# A nanobody against a bacterial 4Fe-4S ferredoxin-type protein

The surface this nanobody covers is made mostly of loops, with a helical patch and a little strand. It belongs to a bacterial 4Fe-4S ferredoxin-type domain-containing protein.

Target sequence: MDRSRRNFCLGAGAATIGAATVAAMPTAAAPGAAPLRRDGDPAHRWAMVVDVGKCVGCQACTVACIMENDVPENSFRTIVSTYEVTEQGKAGSYMLPRLCNHCEDPPCIPVCPTGATFQRRDGIVVVDNTVCVGCAYCVQACPYDARFINHETQTADKCTFCVHRVEAGLLPACVETCVGGARIFGDLNDPDSAVATLVREENPKVLKPEQGTQPRVFYLGLDPRFQGKVDGTPTLWRPSRETHTQAHAEKEHA

Starting nanobody: EVQLVESGGGLVQAGGSLRLSCAASGFVSSPNYIGWYRQAPGKQRVVVASIFDDGSTYYPDSVKGRFTISRDNAKNTVYLQMNSLKPEDTAVYYCAKVSPPSSGVKNHWGQGTQVTVSS

Predicted structure:
């Protein structure tokens, strides 16, 4: 039994002093409580549309995700990849926000020897780190480099669509912090939702469509030159000489 | 071509035992693991036993202590001994050979064998 007890609600005066743990709180283990296969309302199909043209590369989504999900140092559940494009003397930037695509046919699931990674009834793909053995097969199987081994837990880790926020009626942290409105989140099973409307009317693209994963992260403004640039070690952009070397290596392939 | 053939399924009364076999043709190299999975009607396919190259094993709590996975490398065969069977163990059972995705070797699945546990 962890130190977080539901029946820690004390008599009158104590309840007014502190956030005494209320016994009616669910088994409110901190974020990271073990997910169950029966979790999720199957009436929902959660999805995200990323409008590349509205992204300015500020990385607020990256930081918000780290803070919300306690993502360990040098690991990212989401990041914005930034590319410099120079054509005919015109310089520009291309921003590609990346995260787990929560695929309908996820290649990460059949490779898991313990069943730690699975798809919820609402389509969200999750990891139960209490049974994960850290073999990294799911990391290798993901065509989007959207998984990592969390060095603090020694288990697989990834974007969860902030399901703990979504089930509380809130937006994912990366969506809520995006001032440009580049990340649109909602329920594909709601025909009036922004995501369902965008998917129906704008015919957005997906990353690496040849992989056949059926992603639920869709992109508006996706340039075919960058559709496959989701591999490699993600880095935050920083104005330093060390990061210049990394940017040069990436430009070699653009 | 690698093929996996499951056998040993059938009808058994609750409390009984069955031994499933997974014979691999063309199985030459040691995979990183071989697993047994089951799928009940209307349910997702789930792992019930895994055996790794180093001989270590995994079982979910629902079958731990009742199921035992073992391997006979000379016969290219993996076994699942199922004891104290319950009606909820009724499912189609599949074996799978899983290699590291970085190796380029595709996963292989058998066709499945039916296990029915009557009350």
């Amino acid at each position: 039994m962890d130190r977080s007890r539901r029946n820690f609600c004390l008599g009158a005066g104590a309840a007014t002093i502190g956030a005494a743990t209320v016994a009616a709180m669910p088994t409110a283990a901190a974020p990271g409580a073990a997910p169950l296969r029966r979790d999720g309302d199957p009436a929902h199909r959660w999805a995200m549309v990323v409008d590349v043209g509205k992204c300015v590369g500020c990385q607020a989504c990256t930081v918000a995700c780290i803070m919300e999900n306690d993502v360990p140092e040098n690991s990212f559940r989401t990041i914005v990849s930034t590319y410099e494009v120079t054509e005919q003397g015109k310089a520009g930037s291309y921003m590609l926000p990346r995260l787990c695509n929560h695929c309908e046919d996820p290649p990460c699931i059949p490779v898991c020897p313990t069943g730690a990674t699975f798809q919820r009834r609402d389509g969200i793909v999750v990891v139960d780190n209490t049974v994960c053995v850290g073999c990294a097969y799911c990391v290798q199987a993901c065509p989007y480099d959207a998984r990592f081994i969390n060095h603090e837990t020694q288990t697989a880790d990834k974007c969860t669509f902030c399901v703990h926020r979504v089930e509380a009626g809130l937006l994912p942290a990366c969506v809520e912090t995006c001032v440009g409105g580049a990340r649109i989140f909602g329920d594909l099973n709601d025909p009036d939702s922004a995501v369902a409307t965008l998917v129906r009317e704008e015919n957005p693209k997906v990353l690496k469509p040849e992989q056949g994963t059926q992603p639920r992260v869709f992109y508006l403004g996706l340039d075919p030159r960058f559709q496959g640039k989701v591999d490699g070690t993600p880095t935050l952009w920083r104005p330093s000489r060390e990061t210049h070397t990394q940017a040069h290596a990436e430009k070699e392939h653009a | 071509e690698v093929q996996l053939v499951e056998s040993g399924g059938g009808l058994v009364q609750a409390g009984g035992s069955l031994r499933l076999s997974c014979a691999a043709s063309g199985f030459v190299s040691s995979p990183n693991y071989i697993g047994w999975y089951r799928q009940a009607p209307g349910k997702q396919r789930v792992v019930v036993a895994s055996i790794f190259d180093d001989g270590s094993t995994y079982y979910p709590d629902s079958v731990k202590g009742r199921f035992t996975i073992s391997r006979d490398n000379a016969k290219n065969t993996v076994y699942l001994q199922m004891n104290s069977l319950k009606p909820e163990d009724t499912a189609v059972y599949y074996c799978a050979k899983v290699s590291p995705p970085s190796s380029g070797v595709k996963n292989h699945w058998g066709q499945g064998t039916q296990v029915t546990v009557s009350s």

The target loop from P110 to G115 offers nonpolar side chains, notably V111 and P113, along with backbone groups available for hydrogen bonding. The helical patch contributes Y137, Q140 and A141, and target R37, Q119 and V133 complete the site. In the starting binder, CDR1 spans loop and helix, CDR2 lies along the loop, CDR3 mainly meets the helix, and the framework also takes part.

Nothing here is measured in a lab: the structures are predicted, and each effect is judged by computation. Every round starts from the running best.

## CDR1 against the target loop

The first round changes Y to F at position 33, in CDR1, and the variant scores far above the start. Binder Y33 hydrogen-bonds to the backbone of target V111 and C112 while resting against V111, P113 and Y137. Phenylalanine gives up those bonds and keeps the packing. Binder S50 also settles against target P113, and binder Y58 trades its bond to the target T114 backbone for contact with V133. The hydroxyl may cost more to bury than its bonds repay. F33 is carried forward.

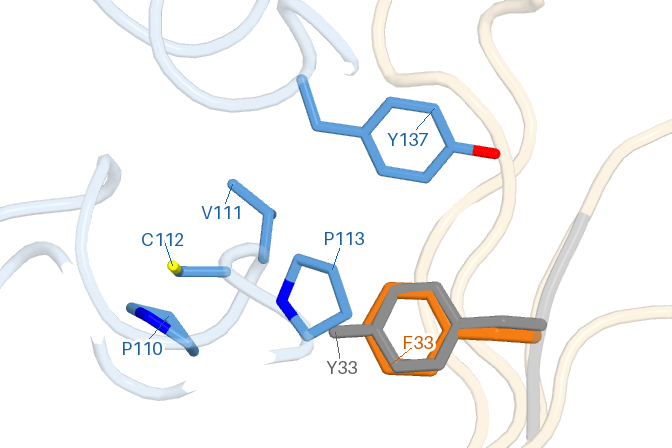
Y to F at position 33, with the old side chain gray, the new one orange, and target P110, V111, C112, P113 and Y137 blue. Dashes in these pictures mark polar contacts in a single prediction; the discussion ignores those that don't recur across predictions.

With F to I at position 33, predicted binding is greatly reduced. Where the ring lay against target V111, P113 and Y137, no new contacts can be assigned, because the binder has no reliable placement. A shorter, branched side chain probably cannot span loop and helix. F33 stays.

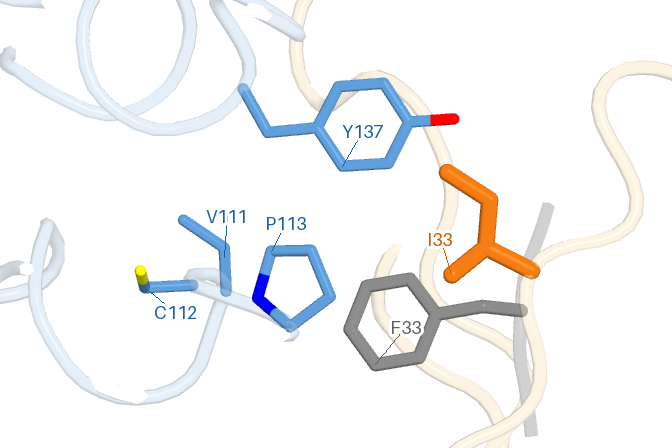
F to I at position 33, beside target V111, C112, P113 and Y137.

## CDR3 and CDR2 around the loop and helix

Changing N to D at position 107, in CDR3, scores below the running best. Binder N107 only grazes target V111, whereas the aspartate hydrogen-bonds to target Y137, with the binder in a different pose. The carboxylate may favor an arrangement that fits less well overall, and the mutation is dropped.

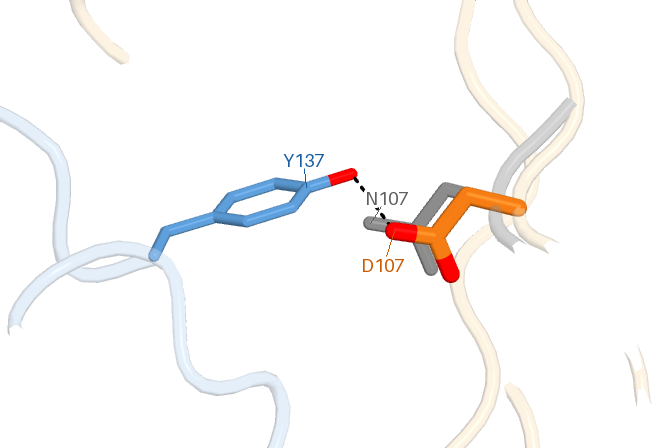
N to D at position 107 near target Y137, with the old binder laid onto the new pose.

Next comes S to I at position 50, in CDR2, which sharply reduces predicted binding. Serine touches target P113 and hydrogen-bonds to its backbone; isoleucine keeps only the packing. The pose shifts, and the binder's F33 loses target V111, its Q44 loses the bond to target Q119, and its Y37 switches from the target P110 backbone to that of P113. New contacts, from binder F52 to target V133 and binder P101 to target V111, do not compensate. The position seems to suit a small hydrogen-bond donor, and S50 is kept.

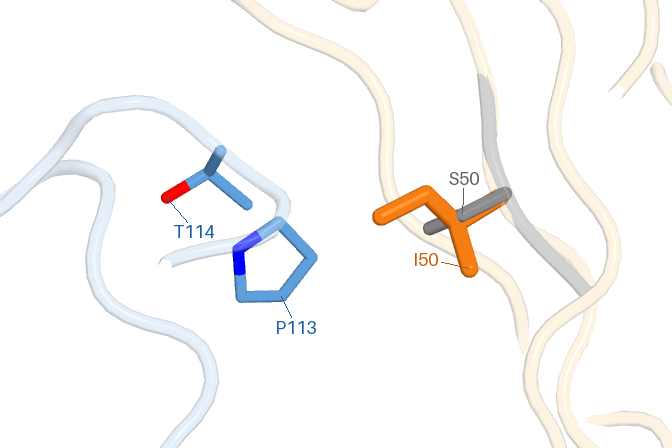
S to I at position 50 beside target P113 and T114, with the old binder laid onto the new pose.

A round combining F to I at position 33, S to A at position 50 and S to R at position 102 scores far below the running best. It removes the CDR1 ring, the hydroxyl that bonds to the target P113 backbone, and the CDR3 serine that bonds to target Q140. No dependable pose emerges. Since I33 does that on its own, the other mutations cannot be judged, and none is kept.

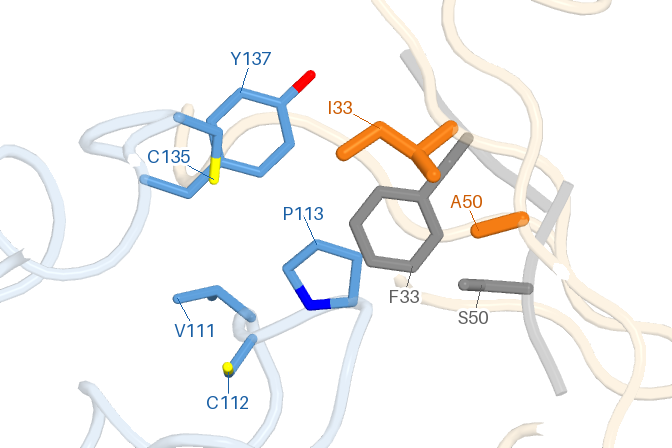
F to I at position 33 and S to A at position 50, with target V111, C112, P113, C135 and Y137.

## CDR1 beside the helix

N to H at position 32, in CDR1, improves predicted binding. Both side chains only brush target Y137, so the contacts do not explain the gain. H32 joins F33 in the running best.

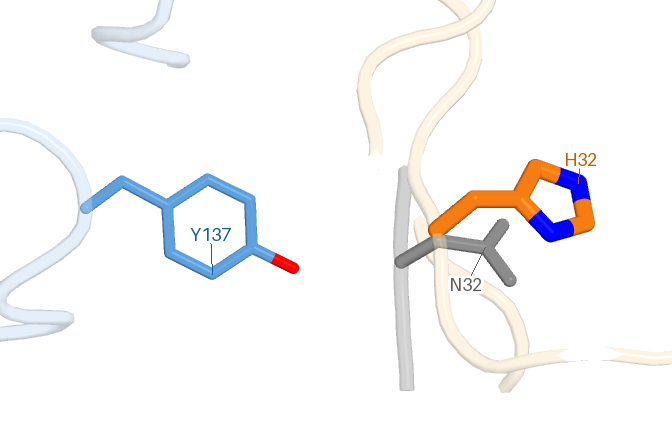
N to H at position 32, next to target Y137.

Together, H to D at position 32, F to Y at position 33 and P to G at position 101 reduce predicted binding greatly. Binder D32 leans on target Y137, and binder Y33 bonds to the target V111 backbone but no longer packs against that residue. In CDR3, glycine gives up the proline's contacts with target Y137, Q140 and A141. The pose shifts, making some new contacts but breaking others, including binder Y58 with target V133. The returning hydroxyl and a looser CDR3 are both plausible causes, though this round cannot separate them. The running best stands.

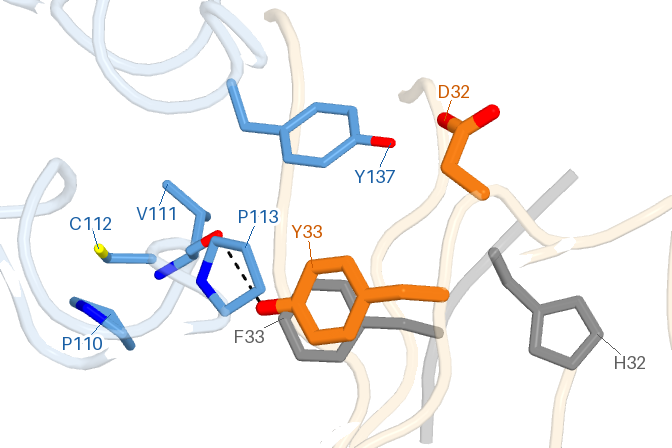
F to Y at position 33 and H to D at position 32, with target P110, V111, C112, P113 and Y137.

## The side chains around target P113 and T114

After Y to F at position 58, in CDR2, predicted binding is essentially unchanged. Either ring lies against target T114 and V133, which suggests that the hydroxyl adds little. The running best keeps Y58.

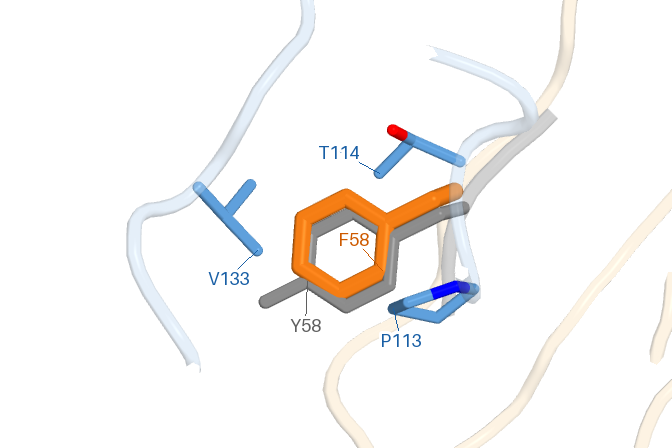
Y to F at position 58, beside target P113, T114 and V133.

The variant with F to I at position 33, V to I at position 98 and S to N at position 102 scores far below the running best. Beforehand, binder V98 sits against target V111 and Y137, and binder S102 bonds to target Q140. Afterwards the binder cannot be placed with confidence. I33 could again account for the whole result, and the set is discarded.

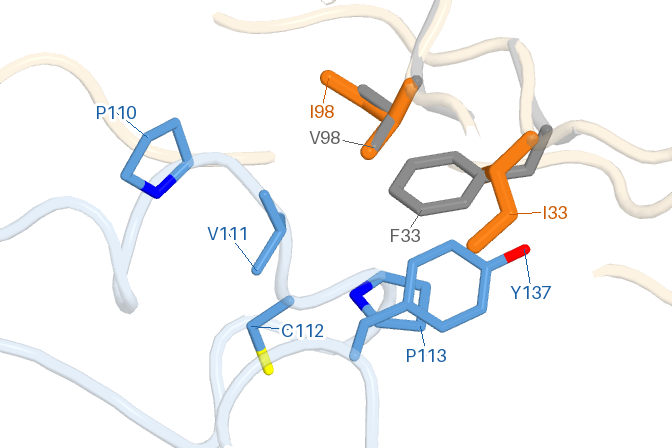
F to I at position 33 and V to I at position 98, laid onto the earlier pose, with target P110 through P113 and Y137.

Combining F to Y at position 52, Y to H at position 58 and S to G at position 99 leaves predicted binding much reduced. In the running best, binder F52 covers target P113, binder Y58 covers target T114 and V133, and binder S99 hardly reaches target Y137. The variant has no trustworthy pose and is set aside. More polar CDR2 rings may suit this patch poorly, or glycine may loosen CDR3, but no single mutation can be blamed.

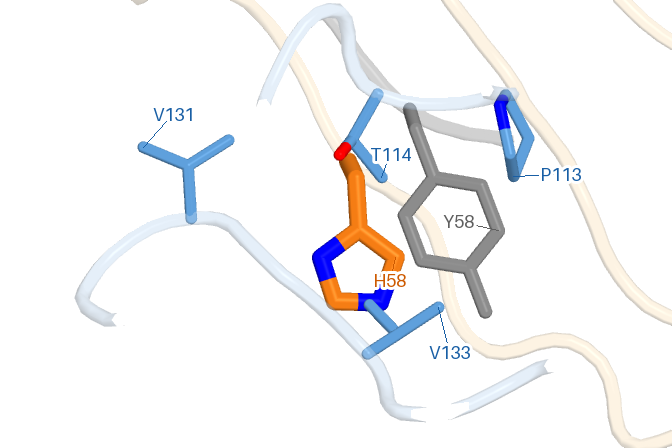
Y to H at position 58, with target P113, T114, V131 and V133.

F to I at position 33, now alongside H32, scores far below the running best. The ring's contacts with target V111, P113 and Y137 again give way to an uncertain placement, so the histidine evidently does not make up for losing the ring. F33 remains.

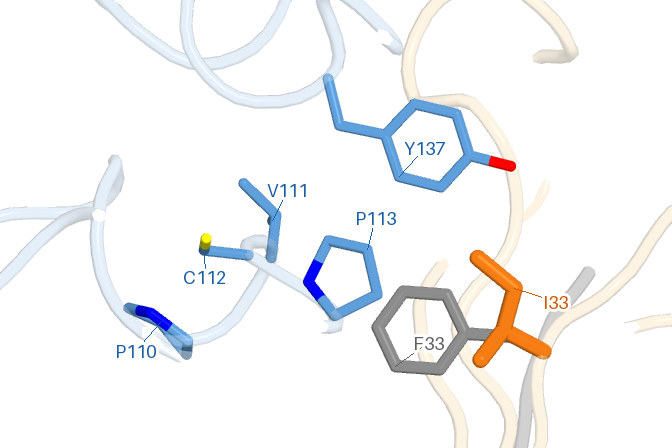
F to I at position 33, shown with target P110 through P113 and Y137.

Taken alone, F to Y at position 33 greatly reduces predicted binding. Tyrosine keeps the packing and restores the bonds to the target V111 and C112 backbone. However, binder Y37 loses its bond to the target P110 backbone, and binder Y58 loses target V133. This mirrors the first round: accommodating the hydroxyl seems to disturb contacts elsewhere. Phenylalanine is retained.

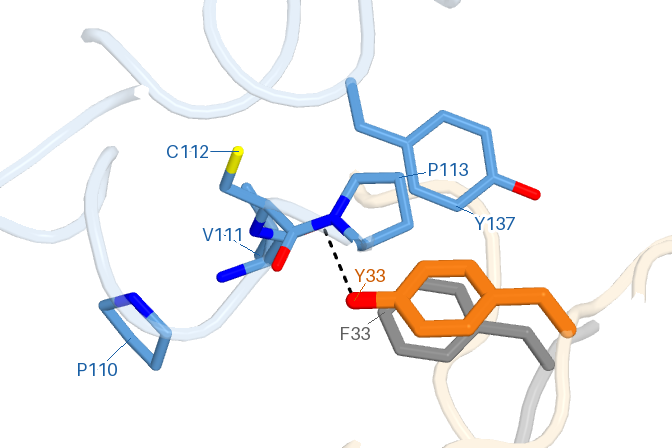
F to Y at position 33, facing target P110 through P113 and Y137.

With S to F at position 50, the design scores far below the running best. Serine's bond to the target P113 backbone is no longer possible, and no convincing pose is found. As with isoleucine, added bulk and a missing hydroxyl are the likely problems. S50 stays.

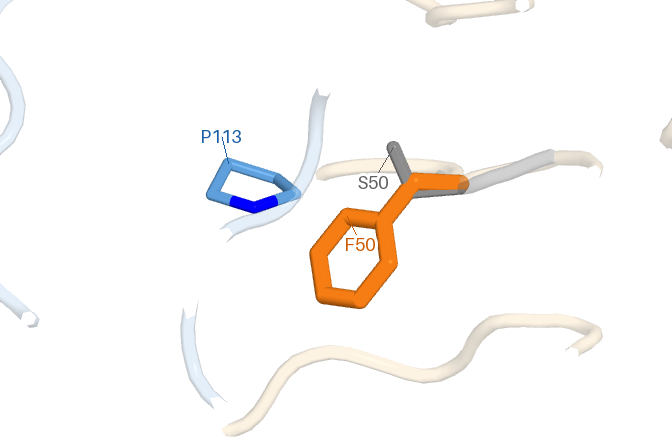
S to F at position 50 near target P113, with the variant laid onto the earlier pose.

## CDR3 along the helix

S to R at position 99 brings a large reduction in predicted binding. The serine only skims target Y137, and arginine finds no consistent partner. The pose shifts, binder P101 leaves target A141, and binder S102 loses its hydrogen bonds to target Q140. Position 99 may therefore matter through the shape of CDR3, and the serine is kept.

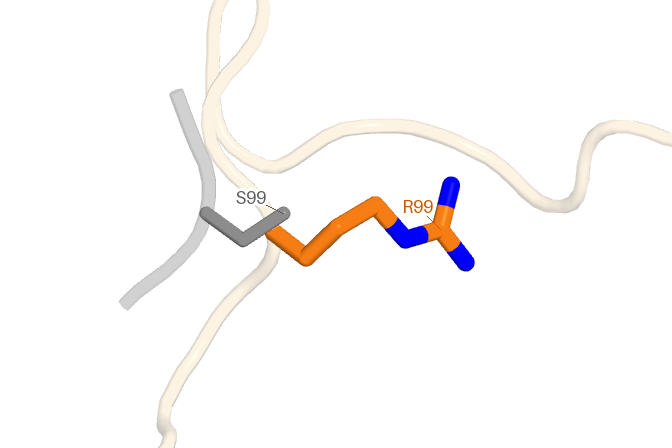
S to R at position 99, with the old binder laid onto the new pose and no target residue close enough to draw.

A round with S to G at position 30, S to T at position 56 and P to E at position 101 scores above the running best. Positions 30 in CDR1 and 56 in CDR2 make no lasting target contact before or after. Binder E101 replaces the proline's packing against target Y137, Q140 and A141 with a bond from its own backbone to target Q140. Binder S102 lets go of that glutamine, while the backbone of binder G104 bonds to it. The binder's F52 and V105 also gain contact with target Y137 and V111, respectively. Removing proline frees a backbone amide and may let CDR3 settle differently, but no mutation is tested alone. All three are carried forward.

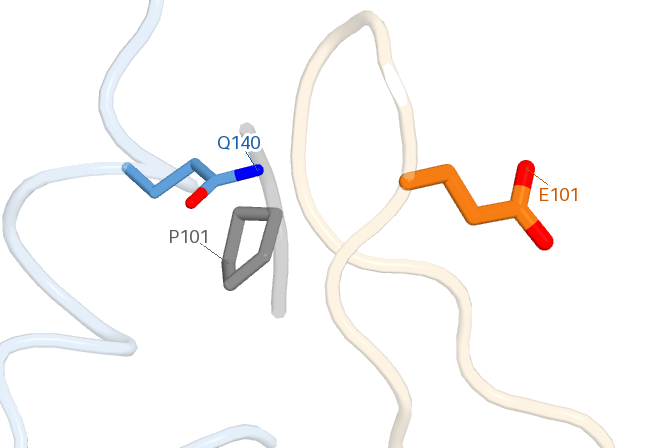
P to E at position 101 beside target Q140, with the old binder laid onto the new pose.

## The whole interface

The best design overall scores far above the start and has a confidently predicted interface. It carries G30, H32, F33, T56 and E101.

Its sequence: EVQLVESGGGLVQAGGSLRLSCAASGFVSGPHFIGWYRQAPGKQRVVVASIFDDGTTYYPDSVKGRFTISRDNAKNTVYLQMNSLKPEDTAVYYCAKVSPESSGVKNHWGQGTQVTVSS

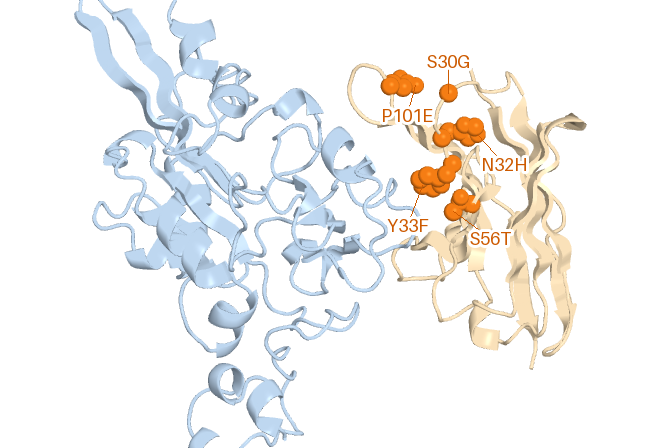
The final complex, with the target pale blue, the binder pale orange, and side chains that differ from the start as orange spheres.

The predictions favor a binder that covers the target loop and Y137 with rings and other nonpolar groups. The clearest preference is phenylalanine at position 33, spanning target V111, P113 and Y137. Binder V47, F52, V98, P100, V105 and W109 extend this cover, and position 58 accepts tyrosine or phenylalanine. At position 50, the favored residue is a small serine that bonds to the target P113 backbone. Histidine is preferred to asparagine at position 32, and in the best design its backbone bonds to target Y137.

Along the helix, the best model holds target Q140 through the backbone of binder E101 and G104, so a need for the glutamate's charge is not established. In the framework, binder Y37 and Q44 bond to the target P110 backbone and Q119.

The predictions disfavor tyrosine or isoleucine at binder position 33, bulky nonpolar residues at 50, arginine at 99 and aspartate at 107. They also caution against adding a hydrogen bond when it unsettles the fit elsewhere.